Biochemist: The target is an ImmA/IrrE family metallo-endopeptidase: MAKDWVLKEANKLIDKYKFSTPYELIEELGINLQWFDLGTNIMGYNTENNRIPTIVLNTRMDDRAATSVAYHELGHYKCHKGINTNFFTRNSLKHMQMGYESEANLFMFKLLFKDKLNITDSNKYKMLDYYSLPHWMAVYFDKI

The starting nanobody, numbered sequentially like the target, is: EVQLVESGGGLVQAGGSLRLSCVASGITISNHLMAWYRQPPGNERDWVATIIGGETFYADSVKGRFTVSRDNAKNTLYLQMNSLEPEDTATYYCWDVHSQIWGQGTLVTVSS

A model of the two together, with the target as the first chain:
């Protein structure tokens, strides 16, 4: 499957590190974490300054949304090195995404739900609601 | 050395226009997330506008009146401010997310 390598990258992190939040993993990976008011549309951004990878998260998000966005941005760092500017916007939530964004979403799902044993057709949308994720993203549960 | 230098501030009457400039040196800003923020007297810094790639985003209070743009050949970020109101009085700062650098700010005063 074209997405198998993304899941393999996520599983390497699960196997190598102990973490219950993306922030523990960010620290373990040596990624600089910044919180900044990015306005109403940009939720997260990743960049590199003086060869130090940096994730910037929008202070306007609640903790649960920030968890999702942090794992999404980690997906870009692990899977999309060397690609210029990667960022996550409110518009990215409205419609099914392809390419790099879909890969980062799959990575996010694998890490976000790594400890959940019983995701079913009856509870998956409540799980998405908990993290402020749109219901079209339910397709990723079938892929992890 | 990376620097951002704002200019173009000044005193203007309500309803007037100003164009702010932010000249970058030591870094090429053409693909960066760049933003304008403002700090009204005695208040916290507020987000105004963002440009990244070909997309722009605006705070509700300035939407339709302000336009952020970038001239890649001059390595310069602009903020065109039209229909200025006294509430727009603030020190305006540009910011580059990539380098984490702020400019020193330029003061805009809008008189009624």
């Amino acid at each position: 499957m074209a997405k198998d390598w993304v899941l393999k990258e996520a599983n390497k992190l699960i196997d190598k590190y102990k973490f219950s939040t993306p922030y523990e993993l960010i620290e373990e990976l040596g990624i600089n974490l910044q919180w900044f008011d990015l306005g109403t549309n940009i939720m997260g951004y990743n960049t590199e300054n003086n060869r130090i990878p940096t994730i910037v998260l929008n202070t306007r998000m609640d903790d649960r949304a920030a968890t999702s966005v942090a794992y999404h941005e980690l997906g870009h760092y692990k899977c999309h090195k060397g690609i210029n500017t990667n960022f996550f916007t409110r518009n990215s939530l409205k419609h099914m995404q392809m390419g790099y964004e879909s890969e980062a979403n799959l990575f996010m799902f694998k890490l976000l739900f790594k400890d959940k044993l019983n995701i079913t057709d009856s509870n998956k949308y409540k799980m998405l609601d908990y993290y402020s994720l749109p219901h079209w993203m339910a397709v990723y549960f079938d892929k992890i | 050395e990376v620097q951002l230098v704002e200019s173009g501030g000044g005193l203007v009457q309500a309803g007037g226009s100003l164009r702010l400039s932010c000249v970058a040196s030591g870094i090429t800003i053409s693909n960066h997330l760049m933003a304008w923020y403002r700090q009204p007297p005695g208040n916290e810094r507020d987000w105004v506008a963002t440009i990244i790639g070909g997309e722009t985003f605006y705070a509700d209070s300035v939407k339709g009146r302000f336009t952020v743009s970038r001239d890649n050949a001059k390595n310069t970020l602009y903020l065109q401010m039209n229909s200025l109101e006294p509430e727009d009085t603030a020190t305006y700062y540009c910011w580059d997310v990539h380098s984490q650098i702020w400019g020193q700010g330029t003061l805009v005063t809008v008189s009624s």

Structural biologist: All structures and binding effects here are predictions from computed models, not measurements.

Biochemist: What does F57L/W95N do to the nanobody?

Structural biologist: Computed binding drops sharply. In the starting design, CDR2's Phe57 rests on the target's Asn41 and Ile42, and CDR3's Trp95 on its Phe36 and Leu38. The variant has no reliable pose. Losing two aromatic surfaces may explain that, but their effects can't be separated.

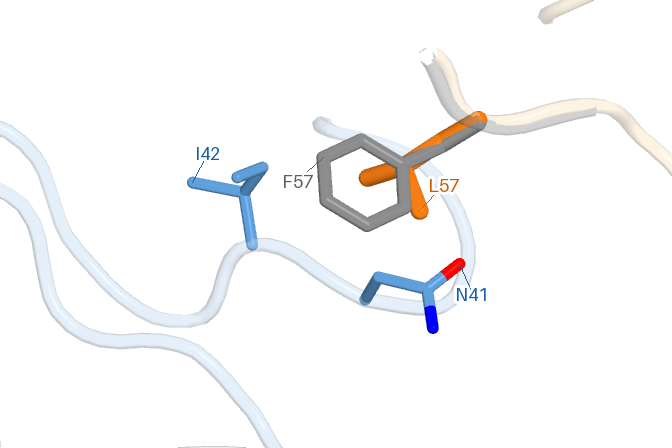
F57L overlaid on the earlier pose near Asn41 and Ile42, with the old side chain gray, the new one orange and target residues blue. Each close-up shows one of several predicted models, with close polar atoms joined by dashes; the text follows the consensus of the predictions, so the two can differ.

Biochemist: And W95N/Q100K?

Structural biologist: It is strongly disfavored by the calculation. CDR3's Gln100 only grazes the target's Gln34, Asn49 and Val56, and the variant can't be placed confidently. Both designs so far put a small, polar asparagine where tryptophan covers hydrophobic residues, so I suspect W95N.

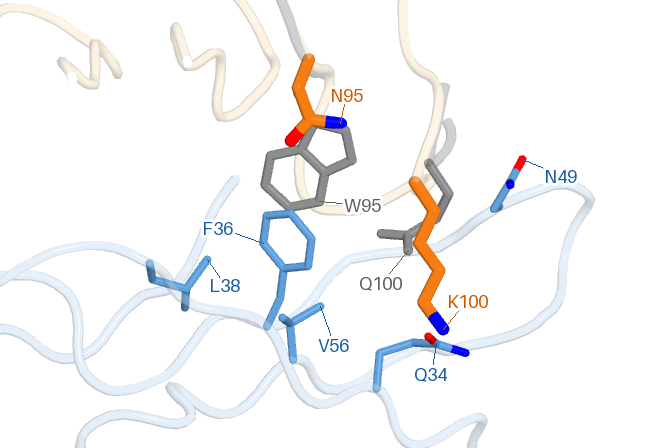
W95N/Q100K overlaid on the earlier pose, with target Gln34, Phe36, Leu38 and Asn49.

Biochemist: What about H98S/S99T, in CDR3?

Structural biologist: That is predicted to bind better, and becomes the reference. His98 hydrogen-bonds to the target's Thr47 and Glu48 backbone. Ser98 still bonds to Thr47, also packs against it, and makes a backbone bond to target Asn49, as Ser99 did before. Thr99 only brushes Asn49. A smaller residue at 98 may fit this strand more closely, though neither mutation is isolated.

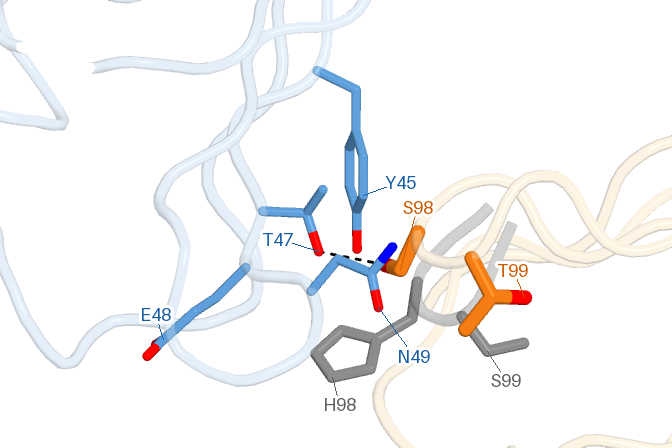
H98S/S99T beside target Thr47, Glu48 and Asn49.

Biochemist: On top of that, H32N/L33P in CDR1?

Structural biologist: The modelled interaction gets stronger, so this is the new reference. His32 skims the target's Tyr45, while Asn32 has no lasting contact. Leu33 lies against target Ile42 and Tyr45, whereas Pro33 meets Phe87, and the pose shifts.

The binder's Ile52 moves from Tyr45 and Phe87 to Ile42, which Phe57 leaves. Its Glu55 gains a hydrogen bond to target Asn91, and its Val97 backbone gains one to Tyr45. The benefit may come from this whole rearrangement.

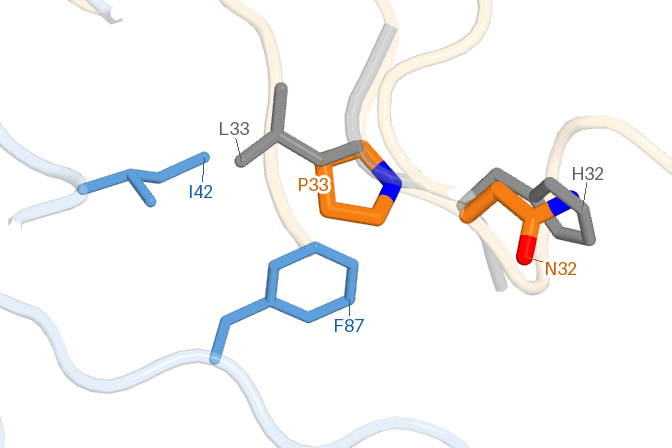
H32N/L33P near target Ile42 and Phe87, with the old binder overlaid on the new pose.

Biochemist: How does P33I/F57T compare?

Structural biologist: It is predicted to bind worse. Ile33 keeps proline's contact with the target's Phe87 and adds Ile42. But Thr57 only grazes target Thr40 and Asn41, where Phe57 packs on Asn41, and the Glu55 bond to Asn91 disappears. Those CDR2 losses seem to outweigh the added packing.

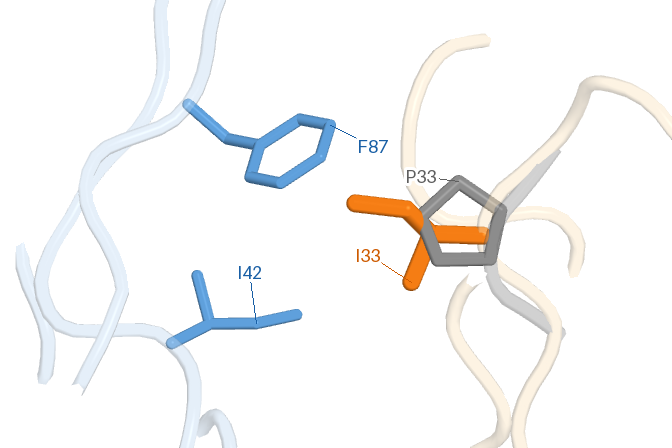
P33I beside target Ile42 and Phe87.

Biochemist: What happens with F57Y/Q100N?

Structural biologist: Computed binding goes down a long way. Tyr57 keeps the packing on target Asn41 and adds a hydrogen bond to Asn91. However, the reference's Gln100 now bonds to the target's Gln34, Tyr45 and Asn49, and Asn100 holds no steady contact. One carbon shorter, it probably can't reach them.

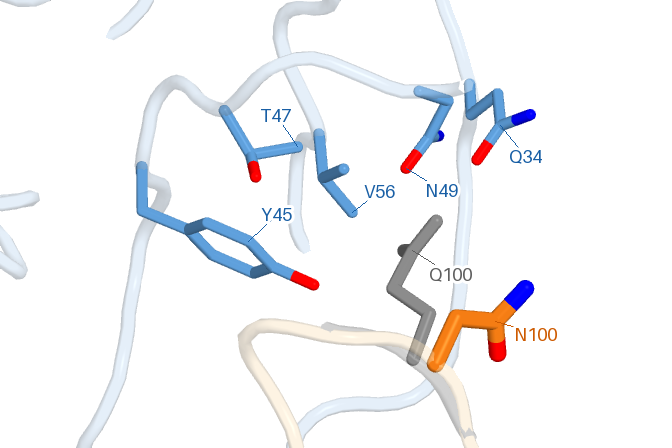
Q100N with target Gln34, Tyr45 and Asn49.

Biochemist: And P33W/V97Y?

Structural biologist: The pair is predicted to be highly deleterious, and no dependable pose emerges. In the reference, Pro33 and CDR3's Val97 both touch target Phe87, and Val97 also packs on Tyr45 and bonds to it through the backbone. Two large rings may overcrowd that space.

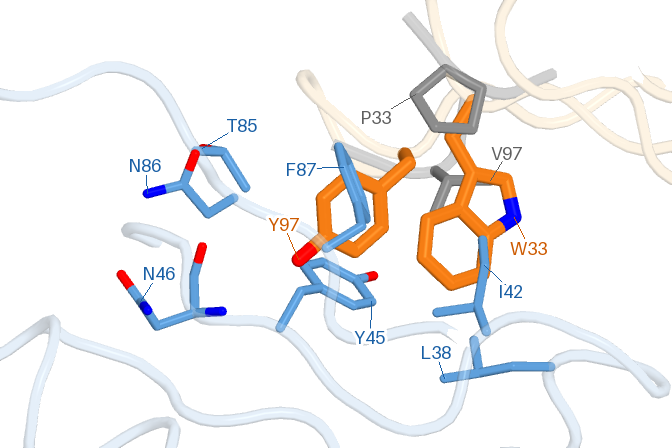
P33W/V97Y overlaid on the earlier pose, with target Ile42, Tyr45 and Phe87.

Biochemist: What about leucines there, P33L/V97L?

Structural biologist: The modelled interaction gets much weaker. Leu33 returns to the target's Ile42 and Tyr45, and Ile52 to its Phe87. Leu97 packs on target Tyr45 and Val56, but loses Phe87 and the backbone bond. The bonds from the binder's Glu55 to Asn91 and Ser98 to Thr47 go too. Hydrophobic contact apparently can't replace that hydrogen bonding.

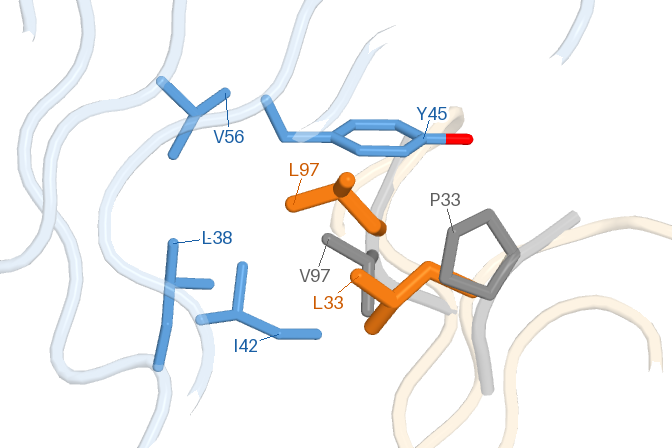
P33L/V97L near target Ile42, Tyr45 and Val56, with the old binder overlaid on the new pose.

Biochemist: How does E55Y/W95G fare?

Structural biologist: The calculation disfavors it heavily and finds no trustworthy pose. Tyrosine replaces the CDR2 carboxylate that bonds to target Asn91, and glycine leaves no side chain to cover target Phe36 and Leu38. Either could be costly, though every design lacking Trp95 has lost its pose.

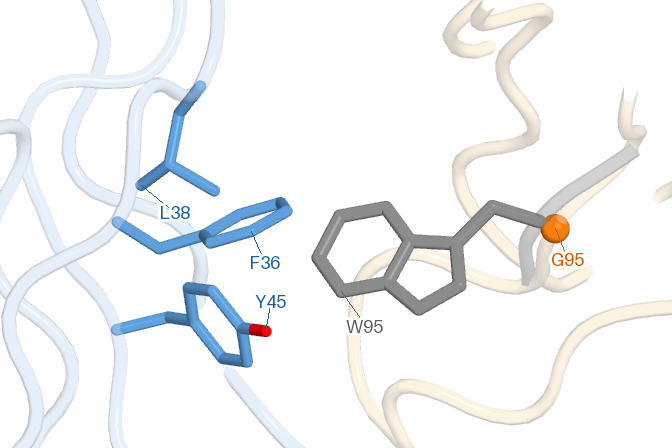
W95G overlaid on the earlier pose, with target Phe36, Leu38 and Tyr45.

Biochemist: And F57L/S98K?

Structural biologist: It is predicted to bind far worse, with no secure placement. The reference's Ser98 sits against target Phe87 and bonds to Thr47 through its backbone. A long, charged lysine may not fit there, and leucine also removes the ring lying on target Asn41.

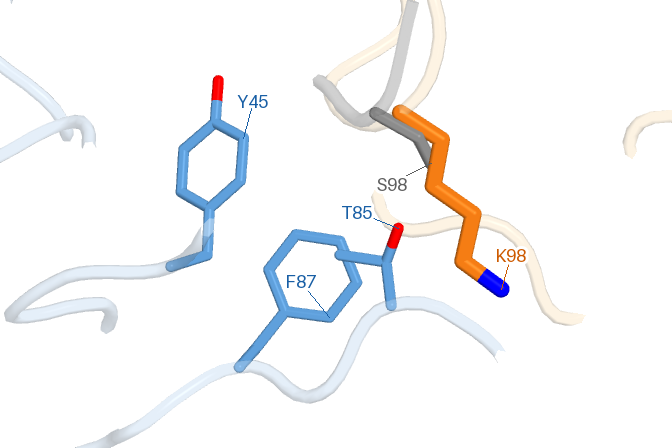
S98K overlaid on the earlier pose, with target Tyr45, Thr85 and Phe87.

Biochemist: What does G54E/S98P do?

Structural biologist: It is predicted to be about neutral, so the reference stays. Position 54 in CDR2 has no steady contact as either residue. Pro98 keeps the backbone bond to target Thr47 and the packing on Phe87. In this pose, compactness and backbone position seem to matter more than serine's hydroxyl.

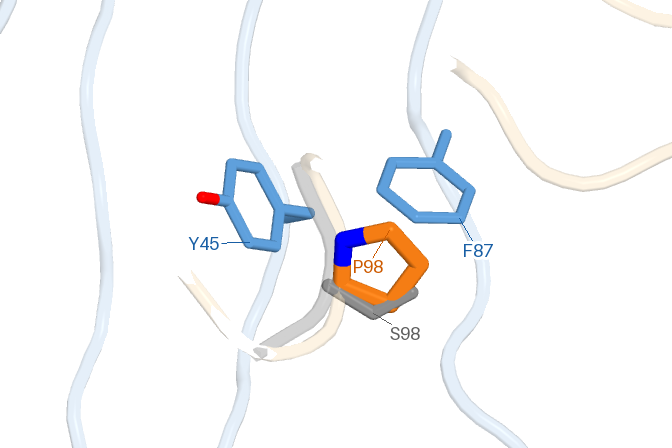
S98P beside target Tyr45 and Phe87.

Biochemist: And P33V/F57P?

Structural biologist: Computed binding falls steeply, and the pose becomes uncertain. Valine replaces the proline on target Phe87, while proline replaces the ring on target Asn41. Pro57 might also distort CDR2, since it restricts the backbone and has no amide hydrogen.

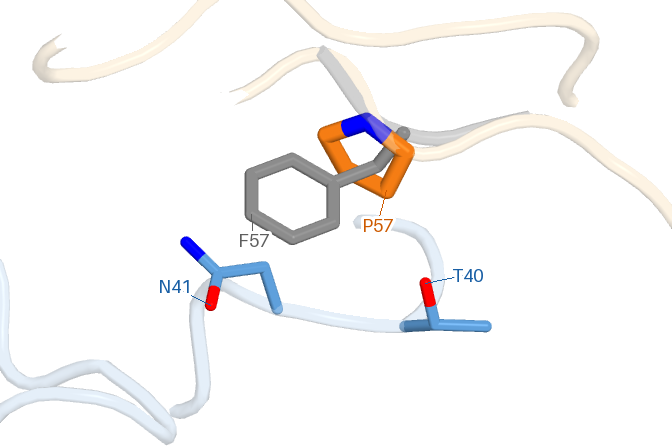
F57P overlaid on the earlier pose, with target Thr40 and Asn41.

Biochemist: How about E55H/T99I?

Structural biologist: This is strongly disfavored by the calculation, with no reliable pose. Thr99 makes only slight contact with target Asn49, so losing Glu55's bond to target Asn91 is the more visible risk. Isoleucine could still disturb CDR3.

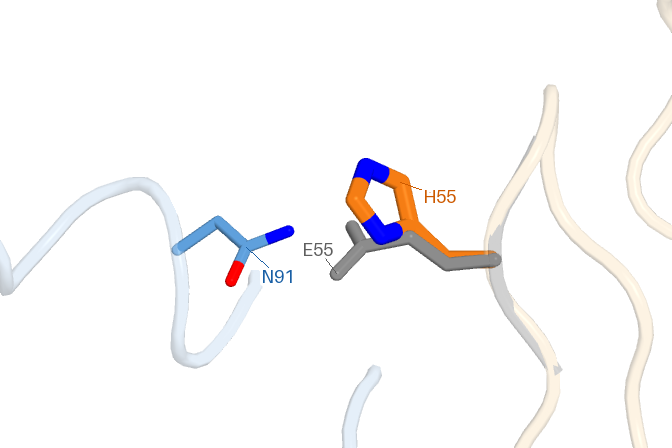
E55H overlaid on the earlier pose beside target Asn91.

Biochemist: What about T50D/Q100L?

Structural biologist: The prediction is for much worse binding, and the model can't settle on a pose. CDR2's Thr50 just brushes target Leu38, so aspartate would bring a charge near a hydrophobic side chain. Leucine can't reproduce Gln100's side-chain hydrogen bonding. Both could contribute.

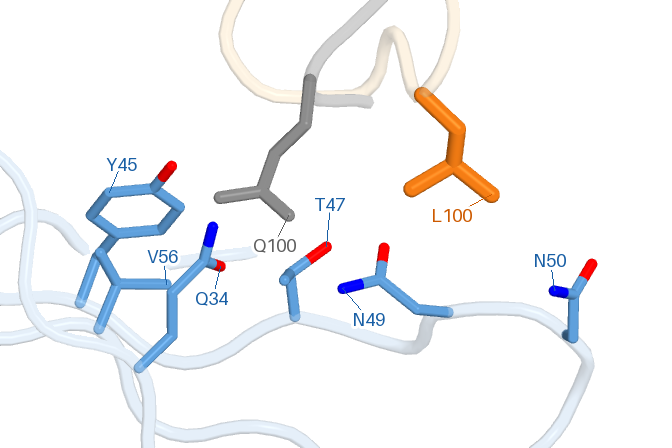
Q100L overlaid on the earlier pose, with target Gln34, Tyr45 and Asn49.

Biochemist: And P33F/Q100M?

Structural biologist: The modelled interaction weakens greatly. Phe33 trades the target's Phe87 for its Leu38, Ile42 and Tyr45. Met100 packs on target Gln34 but makes none of glutamine's hydrogen bonds. The binder's Glu55 also loses Asn91, and its Val97 loses Phe87. Length without an amide seems insufficient at 100, though Phe33 may share the blame.

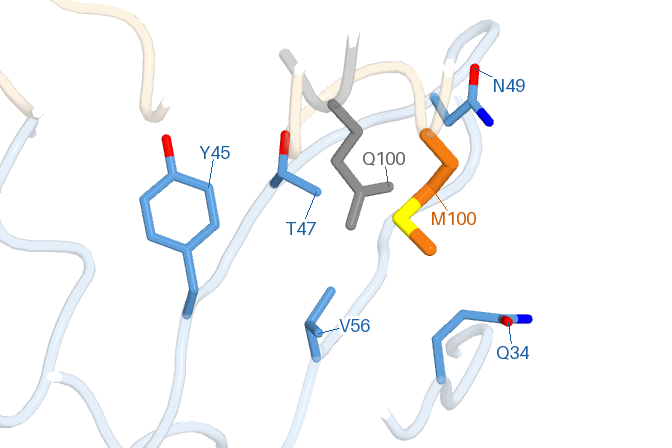
Q100M with target Gln34, Tyr45 and Asn49.

Biochemist: What comes of F57G/V97P?

Structural biologist: It is predicted to be severely deleterious, with no confident placement. Glycine removes the packing on target Asn41. Proline may reshape the backbone at 97, which in the reference hydrogen-bonds to target Tyr45.

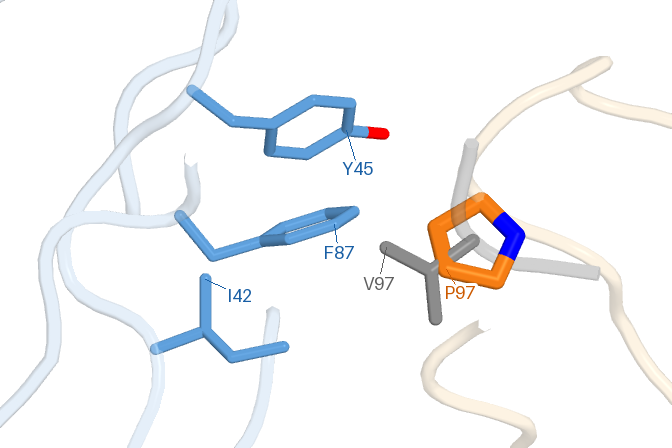
V97P overlaid on the earlier pose, with target Ile42, Tyr45 and Phe87.

Biochemist: And I52W/E55H, both in CDR2?

Structural biologist: Computed binding goes down substantially. Ile52 packs on the target's Ile42, whereas Trp52 lies on its Phe87 and Thr89. His55 has no steady contact, so the bond to target Asn91 is gone. The new aromatic packing apparently doesn't make up for those losses.

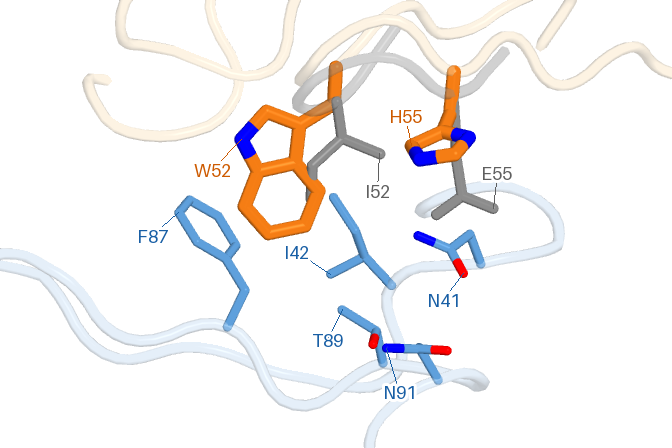
I52W/E55H with target Ile42, Phe87, Thr89 and Asn91.

Biochemist: Which design is best overall?

Structural biologist: The one carrying H32N/L33P/H98S/S99T, which has a confidently modelled interface and is predicted to bind far better than the start: EVQLVESGGGLVQAGGSLRLSCVASGITISNNPMAWYRQPPGNERDWVATIIGGETFYADSVKGRFTVSRDNAKNTLYLQMNSLEPEDTATYYCWDVSTQIWGQGTLVTVSS

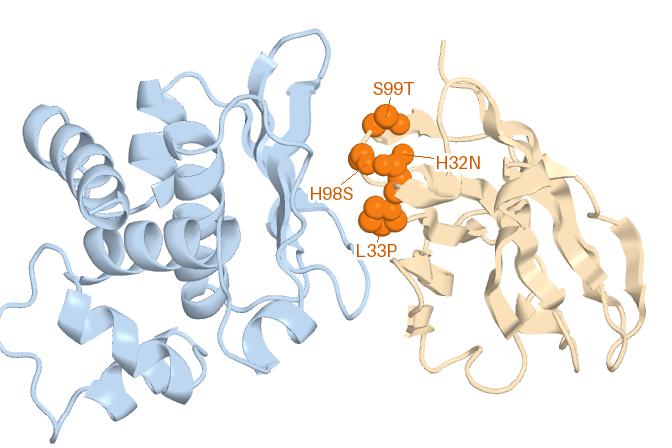
The final complex, with the target pale blue, the binder pale orange and side chains that differ from the start as orange spheres.

Biochemist: So what does this target want from a binder?

Structural biologist: The predictions favor aromatic cover for its Phe36 and Leu38. The binder's Trp95 packs on both, and framework Tyr37 and Trp102 join it on Phe36. Tyr37 also bonds to the target's Asp37 backbone, while framework Trp47 lies on its Gly39, Thr40 and Arg60, although these framework residues are never varied.

Around the target's Tyr45 and Phe87, they favor compact binder residues: Pro33, Val97, and serine or proline at 98, with backbone bonds to Tyr45 and Thr47. In CDR2, they favor Ile52 on the target's Ile42, an aromatic ring at 57 on its Asn41, and Glu55 bonded to its Asn91. Gln100 supplies the reach and polarity for the target's Gln34, Tyr45 and Asn49.

They argue against shrinking Trp95 or Phe57, adding bulk at 33, 97 or 98, and trading the hydrogen bonds of Glu55 or Gln100 for packing. Because the mutations all come in pairs, each single-position preference remains an inference.